User: The target is the bacterial protein export ATPase SecA.
Target sequence: MDLIETERLVLRQQTLEDAAFILALMNDPEWFRYIGDRGIRTYEEARAYIQEGALKMYDRHDFGLYLMELKGDRTPVGICGLIKRDSLDDVDLGFALARAYRGNGYAREAAAATVAYARDVVGLCRVVAIVSPDNTDSLRLLEGLGFSFERLIDYPTGDRVNLLALAI
Starting minibinder: PRERRLDRVDVAELSLRDPRIEYIFLVRHEKRGNYVIVRFRSGESLVAELSEREAEELRRVLEER

Modelled complex:
Amino acid sequence: MDLIETERLVLRQQTLEDAAFILALMNDPEWFRYIGDRGIRTYEEARAYIQEGALKMYDRHDFGLYLMELKGDRTPVGICGLIKRDSLDDVDLGFALARAYRGNGYAREAAAATVAYARDVVGLCRVVAIVSPDNTDSLRLLEGLGFSFERLIDYPTGDRVNLLALAI
Amino acid sequence: PRERRLDRVDVAELSLRDPRIEYIFLVRHEKRGNYVIVRFRSGESLVAELSEREAEELRRVLEER
């Protein structure tokens, strides 16, 4: 039962029961624009995505992308957490909000908590983040948390993206 | 040393209503333990490991917000 609680949010591990929410999130236009389209369209494909991604990350590293819920009614609003990729030396921070919940400061609140968790509980000395150059809102959020541009990297879709870094 | 600062902190002083506090985070982790993390707007931070009882007590206090 791994939880991070903030003022308004609970961040918890994903389960296979979250597949409907994850499917909707992955098929949002902003997801396609900034993260990419993996062709996941069905509930069962979303369940497999959770099984092979987030659940394996928790087993391997004791961290991963958590589901963001509002504290009161536990309504899912997004994801936020730490990712270890084979392609990167450093652990990265990822987040995404469902469209209805953008503009309330939830991503910043969750990201701040995730950075504190990385520093004080996981014991990391450095966290990075991957952000499309035109994703101005995410860049501003990350810069406000102290991340700074480090280099460009190649995304699998052929796009070039920013790698931002934060020493912690 | 981390635990001793939590044991001395009044719950009212940890309130999110305190203008000096930027955030209070509660972490509960099966393998890594339970923690409270407080960031003050001054830039100071407090982290303390919590027992299960202390974590549950703090969770209840924070949910009243």
């Amino acid at each position: 039962m791994d939880l991070i609680e903030t003022e308004r949010l609970v961040l918890r591990q994903q389960t296979l029961e979250d597949a409907a929410f994850i499917l909707a999130l992955m098929n949002d236009p902003e997801w396609f624009r900034y993260i990419g389209d993996r062709g996941i369209r069905t509930y069962e494909e979303a369940r497999a995505y959770i099984q092979e991604g987030a659940l394996k990350m928790y087993d391997r590293h004791d961290f991963g992308l958590y589901l963001m819920e509002l504290k009161g009614d536990r309504t899912p609003v997004g994801i936020c957490g730490l990712i270890k990729r084979d392609s990167l030396d450093d652990v990265d921070l990822g987040f995404a909000l469902a469209r209805a919940y953008r503009g309330n400061g939830y991503a910043r609140e969750a990201a701040a908590a995730t950075v504190a968790y990385a520093r004080d509980v996981v014991g990391l000395c450095r966290v990075v983040a991957i952000v499309s150059p035109d994703n101005t809102d995410s860049l501003r959020l990350l810069e406000g948390l102290g991340f700074s541009f480090e280099r460009l990297i190649d995304y699998p879709t052929g796009d070039r993206v920013n790698l931002l870094a934060l020493a912690i | 040393p981390r635990e001793r600062r939590l044991d001395r902190v009044d719950v009212a002083e940890l309130s999110l209503r305190d203008p000096r506090i930027e955030y209070i985070f509660l972490v509960r982790h099966e393998k890594r333990g339970n923690y409270v993390i407080v960031r003050f707007r001054s830039g100071e931070s407090l982290v303390a490991e919590l027992s299960e009882r202390e974590a549950e007590e703090l969770r209840r206090v924070l949910e009243e917000r």
All structures and outcomes here are computed predictions, not laboratory measurements.

What does L26Y+R59K do?

Model: The modelled interface deteriorates. Binder Tyr26 keeps leucine's backbone hydrogen bond and packing with target Glu5, while Lys59 forms a salt bridge to that glutamate where arginine packed against it. These contacts don't explain the decline.

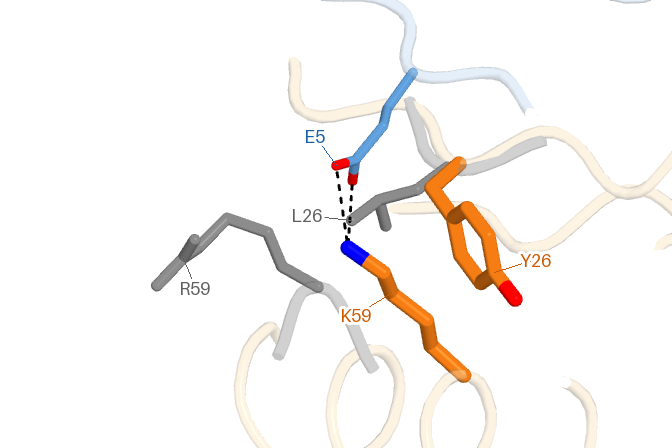
L26Y+R59K beside target Glu5, with old side chains gray, new ones orange and target residues blue. Throughout, dashed lines are the polar contacts of just the one model drawn; a bond that most other predictions lack is treated as absent in the text.

User: And V27M+R28W?

Model: Predicted binding is far weaker. In the binder's second strand, Val27 rests against target Ile4, Tyr117 and Val121, and Arg28 pairs backbones with target Leu3. The variant cannot be placed reliably, perhaps because the added bulk disturbs this pairing.

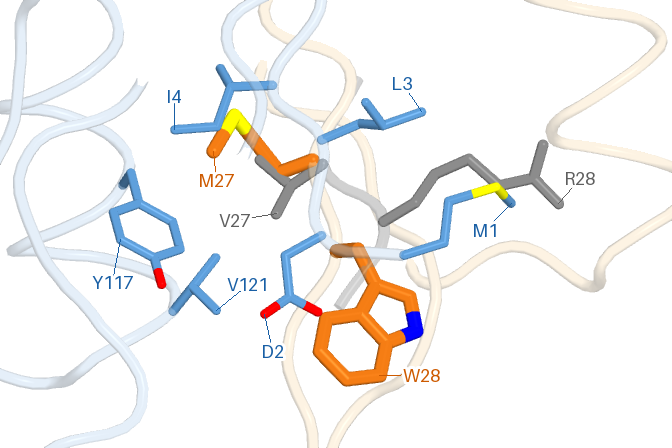
V27M+R28W laid onto the earlier pose, near target Met1, Asp2, Leu3, Ile4, Tyr117 and Val121.

User: What about E3S+Y35W?

Model: The pair is predicted to be advantageous, and this variant becomes the template for further changes. Binder Glu3, in the first strand, has no stable partner, whereas Ser3 hydrogen-bonds to target Arg119 and Asp120. Binder Trp35 covers target Val121 as tyrosine does. Either change could be responsible.

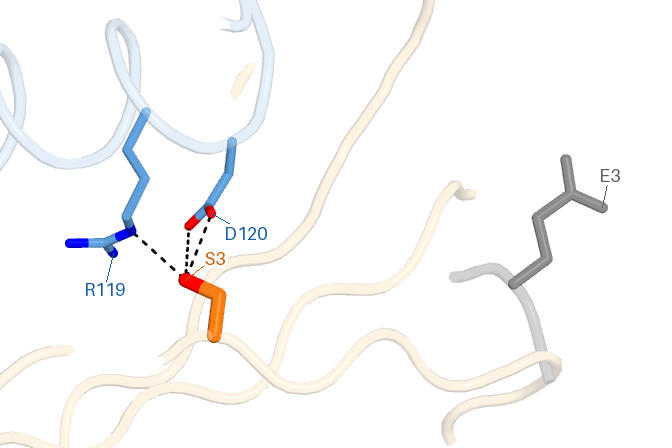
E3S near target Arg119 and Asp120, with the old binder laid onto the new pose.

User: How does V47Y+V61I fare?

Model: The modelled interface improves, so both changes join the template. Binder position 47, in the fourth strand, still lies against target Asp120, possibly offering more surface with its ring. Position 61, in the binder's second helix, stays out of steady contact, though an indirect contribution is possible.

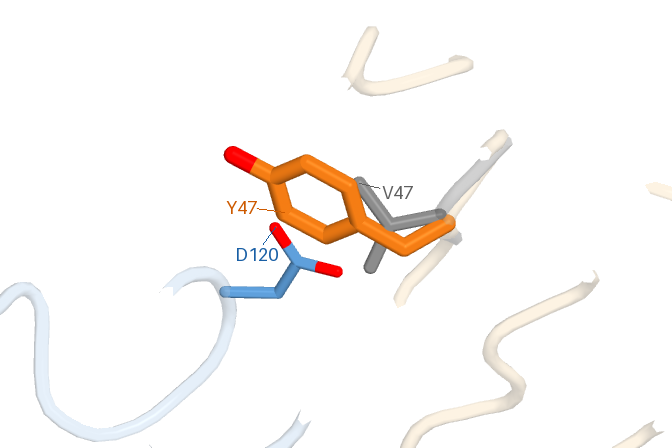
V47Y beside target Asp120.

User: What happens with L16T+R32V?

Model: It is predicted to be highly damaging. The binder's loop residue Arg32 hydrogen-bonds to the backbone of target His61 and Asp62 and lies across Tyr117, Val121 and Val122. Valine only touches target Asp62 and Val121, suggesting it is too short. Binder Thr16 also loses leucine's contact with target Glu7, so the blame may be shared.

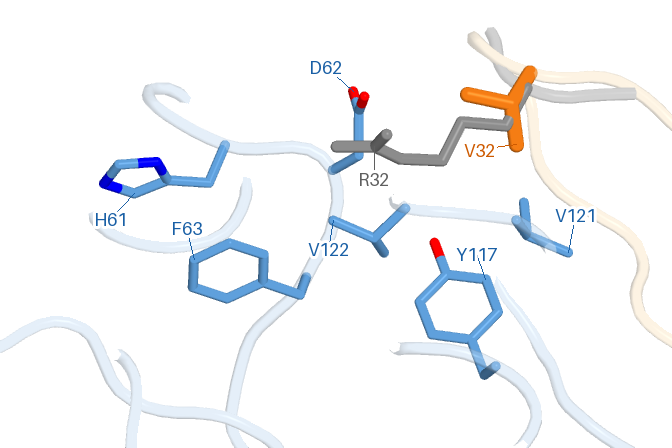
R32V among target His61, Asp62, Phe63, Tyr117, Val121 and Val122.

User: And R39D?

Model: Predicted binding is stronger, and the template takes the change. Arg39, in the binder's third strand, sits near the similarly positive target Arg119. Aspartate forms a salt bridge there, probably turning repulsion into attraction.

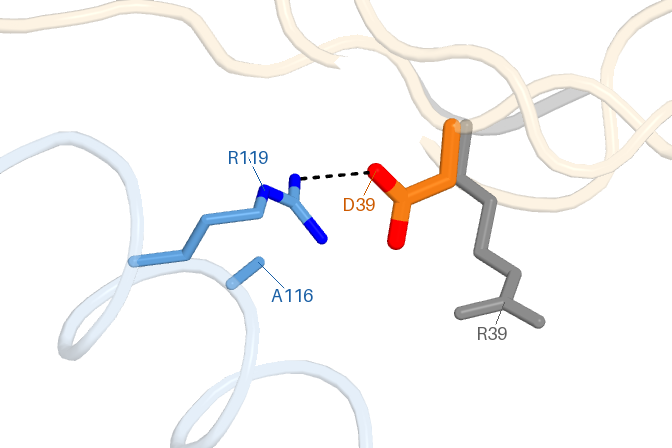
R39D near target Ala116 and Arg119.

User: What does F25N+I37Y do?

Model: The modelled interface deteriorates sharply, leaving no dependable binding position. Binder Phe25 covers target Thr6 and the helix residues Ala112, Ala113 and Ala116, while binder Ile37 meets target Ala116 and Asp120. Polar asparagine probably suits the alanine patch poorly, and tyrosine may crowd it.

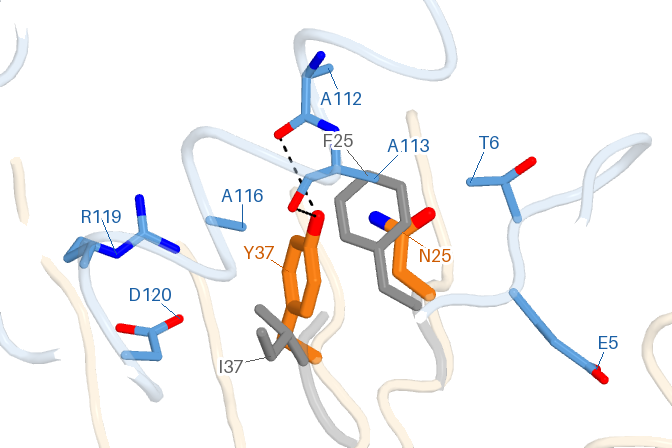
F25N+I37Y facing target Thr6, Ala112, Ala113, Ala116 and Asp120.

User: How about Y23D+R28W?

Model: This is predicted to be strongly deleterious, with no trustworthy placement of the binder. In the template, Tyr23 hydrogen-bonds to target Arg108 and touches Ala112, while binder Arg28 pairs with and leans on target Leu3. Both variants containing R28W fare badly, which casts suspicion on tryptophan, but neither isolates it.

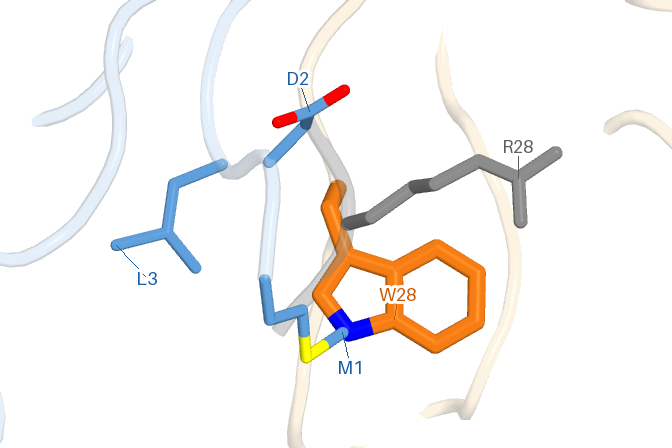
R28W beside target Met1, Asp2 and Leu3.

User: And E54K?

Model: It is predicted to be neutral, and the template stays as it is. Neither side chain at this position in the binder's second helix steadily reaches the target, which may be why its charge matters little. Binder Leu16 loses contact with target Glu7 at no evident cost.

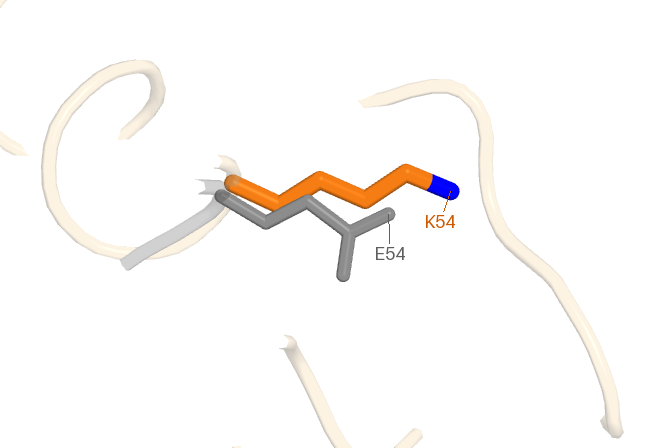
E54K, with no target residue close enough to draw.

User: What comes of E30L+I37A?

Model: Predicted binding is weaker. Binder Leu30 keeps the backbone hydrogen bond to target Asp2 and removes a negative charge near it, but binder Ala37 only grazes target Ala116 and Asp120. Lost packing plausibly outweighs the charge relief, and binder His29 and Arg32 shed contacts too.

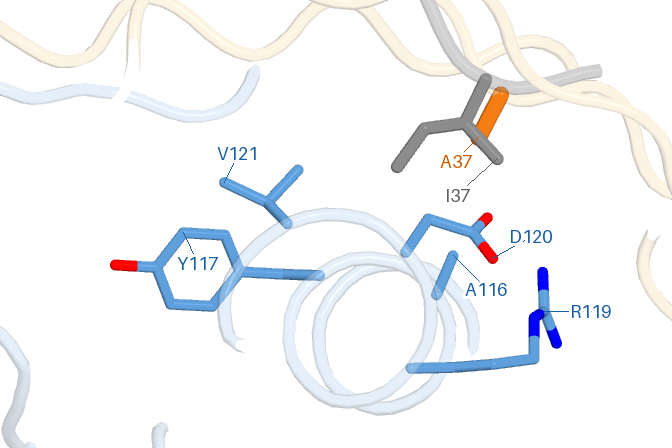
I37A opposite target Ala116, Tyr117, Arg119, Asp120 and Val121.

User: What about Y47L?

Model: The change is predicted to be deleterious. Leucine still meets target Asp120, but packing is lost between binder His29 and target Asp62, and between binder Arg32 and target Tyr117. Tyrosine's ring may help seat the binder so that this loop fits closely.

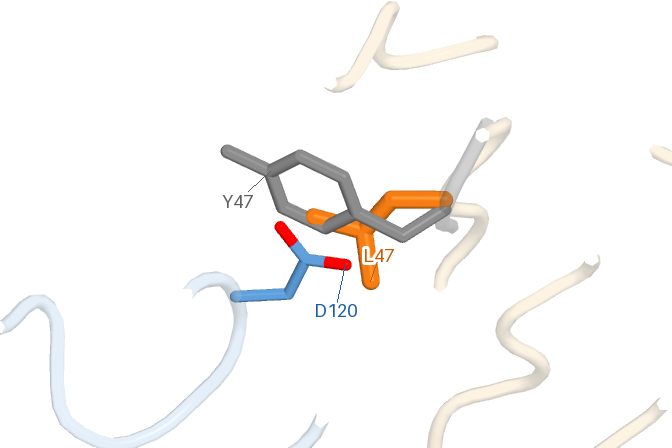
Y47L beside target Asp120.

User: And H29K?

Model: Predicted binding is much weaker, and the binder's position becomes uncertain. Its His29 nestles among target Asp2, Asp62 and Tyr117, hydrogen-bonding to Asp2 and the Asp62 backbone. Despite those acidic neighbours, a long, charged lysine apparently fits poorly.

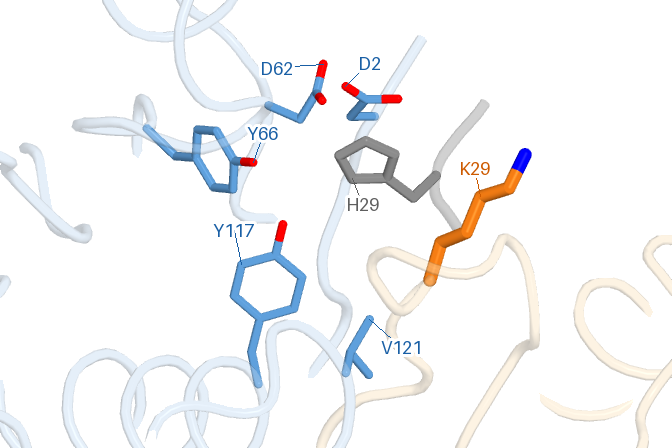
H29K laid onto the earlier pose, near target Asp2, Asp62, Tyr66, Tyr117 and Val121.

User: How does R28E+W35K fare?

Model: It is predicted to be severely damaging. Binder Glu28 retains the pairing with target Leu3 but brings negative charge near target Glu5. Binder Lys35 merely brushes target Asp120 and Val121, giving up tryptophan's packing on the valine. Repulsion and lost hydrophobic contact may both contribute, despite a new salt bridge from binder Arg59 to target Glu5.

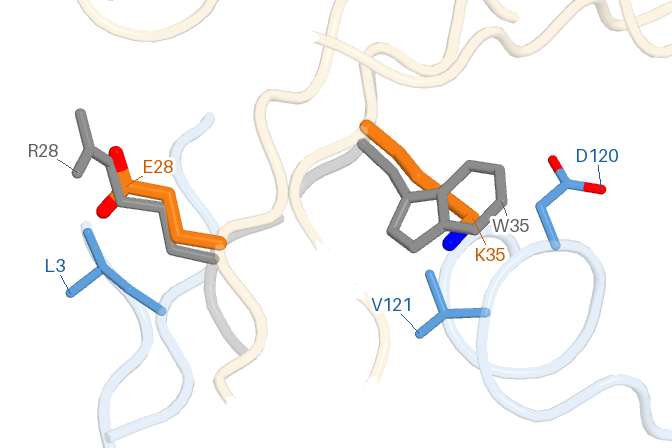
R28E+W35K with target Leu3, Asp120 and Val121.

User: What does R32Y do?

Model: It is predicted to be tolerated, without a gain, so the template keeps arginine. Tyrosine gives up the hydrogen bonds to target His61 and Asp62 and the Tyr117 contact, yet still covers Val121 and Val122. Reaching both target valines, which binder Val32 does not, may matter more than those bonds.

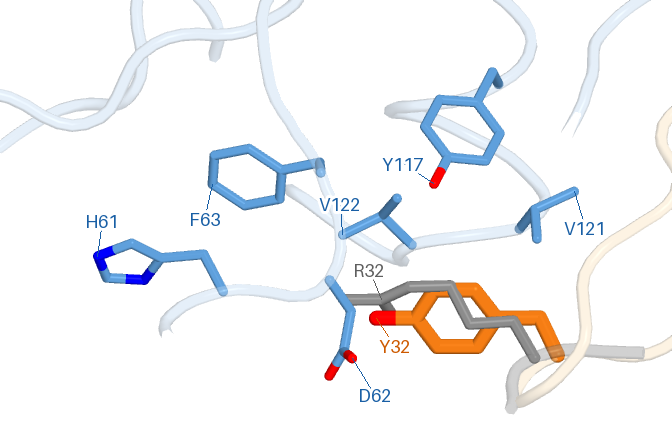
R32Y among target His61, Asp62, Phe63, Tyr117, Val121 and Val122.

User: And L14F+H29T?

Model: The pair is predicted to be beneficial and enters the template. Like leucine, Phe14 in the binder's first helix has no steady target partner. Of histidine's contacts, binder Thr29 keeps only packing against target Asp2. Nearby, binder Glu30 gains contact with target Met1, and binder Arg32 takes over Lys31's salt bridge to target Asp62. Compact threonine may let the loop settle where lysine cannot, but neither change can be credited alone.

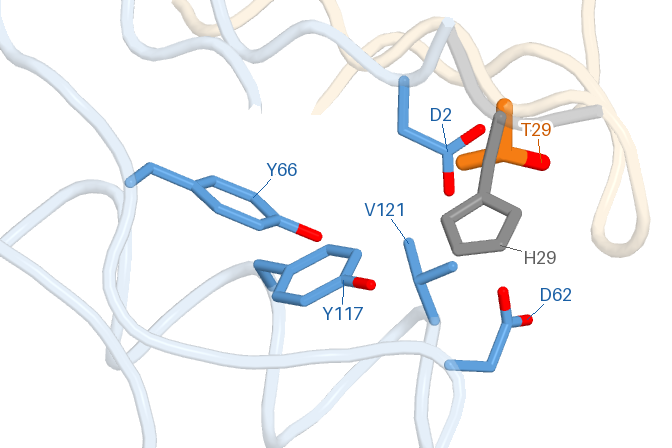
H29T near target Asp2, Asp62, Tyr66, Tyr117 and Val121.

User: What about F25H+R59L?

Model: The modelled interface deteriorates greatly. Binder His25 retains only target Ala113 from phenylalanine's broad footprint. Binder Leu59 scarcely reaches target Glu5, and binder Glu63 now puts a like charge near that residue. As with asparagine, a more polar residue at position 25 seems unsuitable, although neither appears as a lone change.

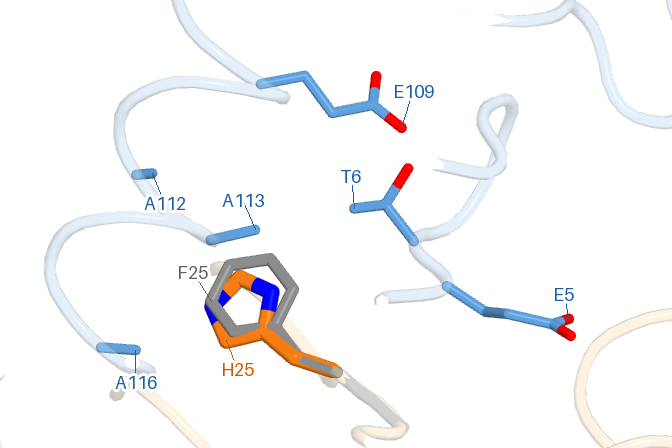
F25H facing target Glu5, Thr6, Glu109, Ala112, Ala113 and Ala116.

User: Which design comes out best?

Model: The template carrying E3S+L14F+H29T+Y35W+R39D+V47Y+V61I. Its predicted binding is far stronger than the starting design's, and its interface is modelled with confidence.
Final sequence: PRSRRLDRVDVAEFSLRDPRIEYIFLVRTEKRGNWVIVDFRSGESLYAELSEREAEELRRILEER

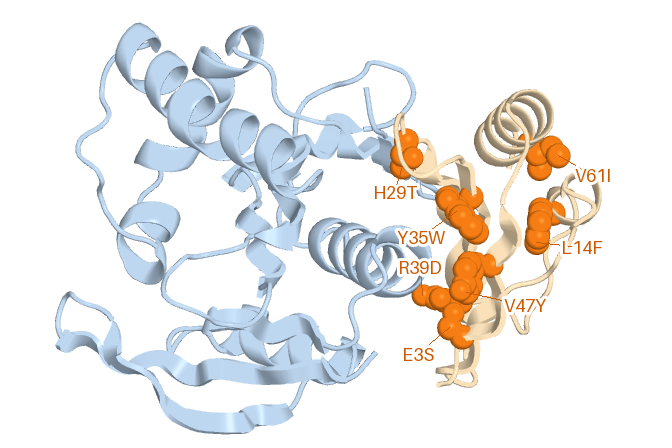
The whole final complex, with the target pale blue, the binder pale orange and side chains that differ from the start as orange spheres.

User: What does this target want from a binder?

Model: The predictions favor a strand that pairs with the target's own, joining the backbones of binder Leu26 and Arg28 to target Glu5 and Leu3. Beside it, they favor hydrophobic cover for the target helix: binder Phe25 over the alanine patch, Val27 and Ile37 alongside, and aromatic rings at binder positions 35 and 47 against target Val121 and Asp120.

At the rim, the clearest preference is for an acidic residue at binder position 39, facing target Arg119. The best model also has a small polar side chain at binder position 3 bonding to target Arg119 and Asp120, with binder Glu22 and Tyr23 engaging target Arg108. In the binder's loop, position 29 appears to suit a compact residue, and position 32 one large enough to reach target Val121 and Val122.

The predictions argue against lysine at binder position 29 and leucine at 47. Less directly, the paired changes warn against polar residues at 25, extra bulk at 27 and 28, lysine at 35, shortening 32 or 37, and negative charge near target Glu5.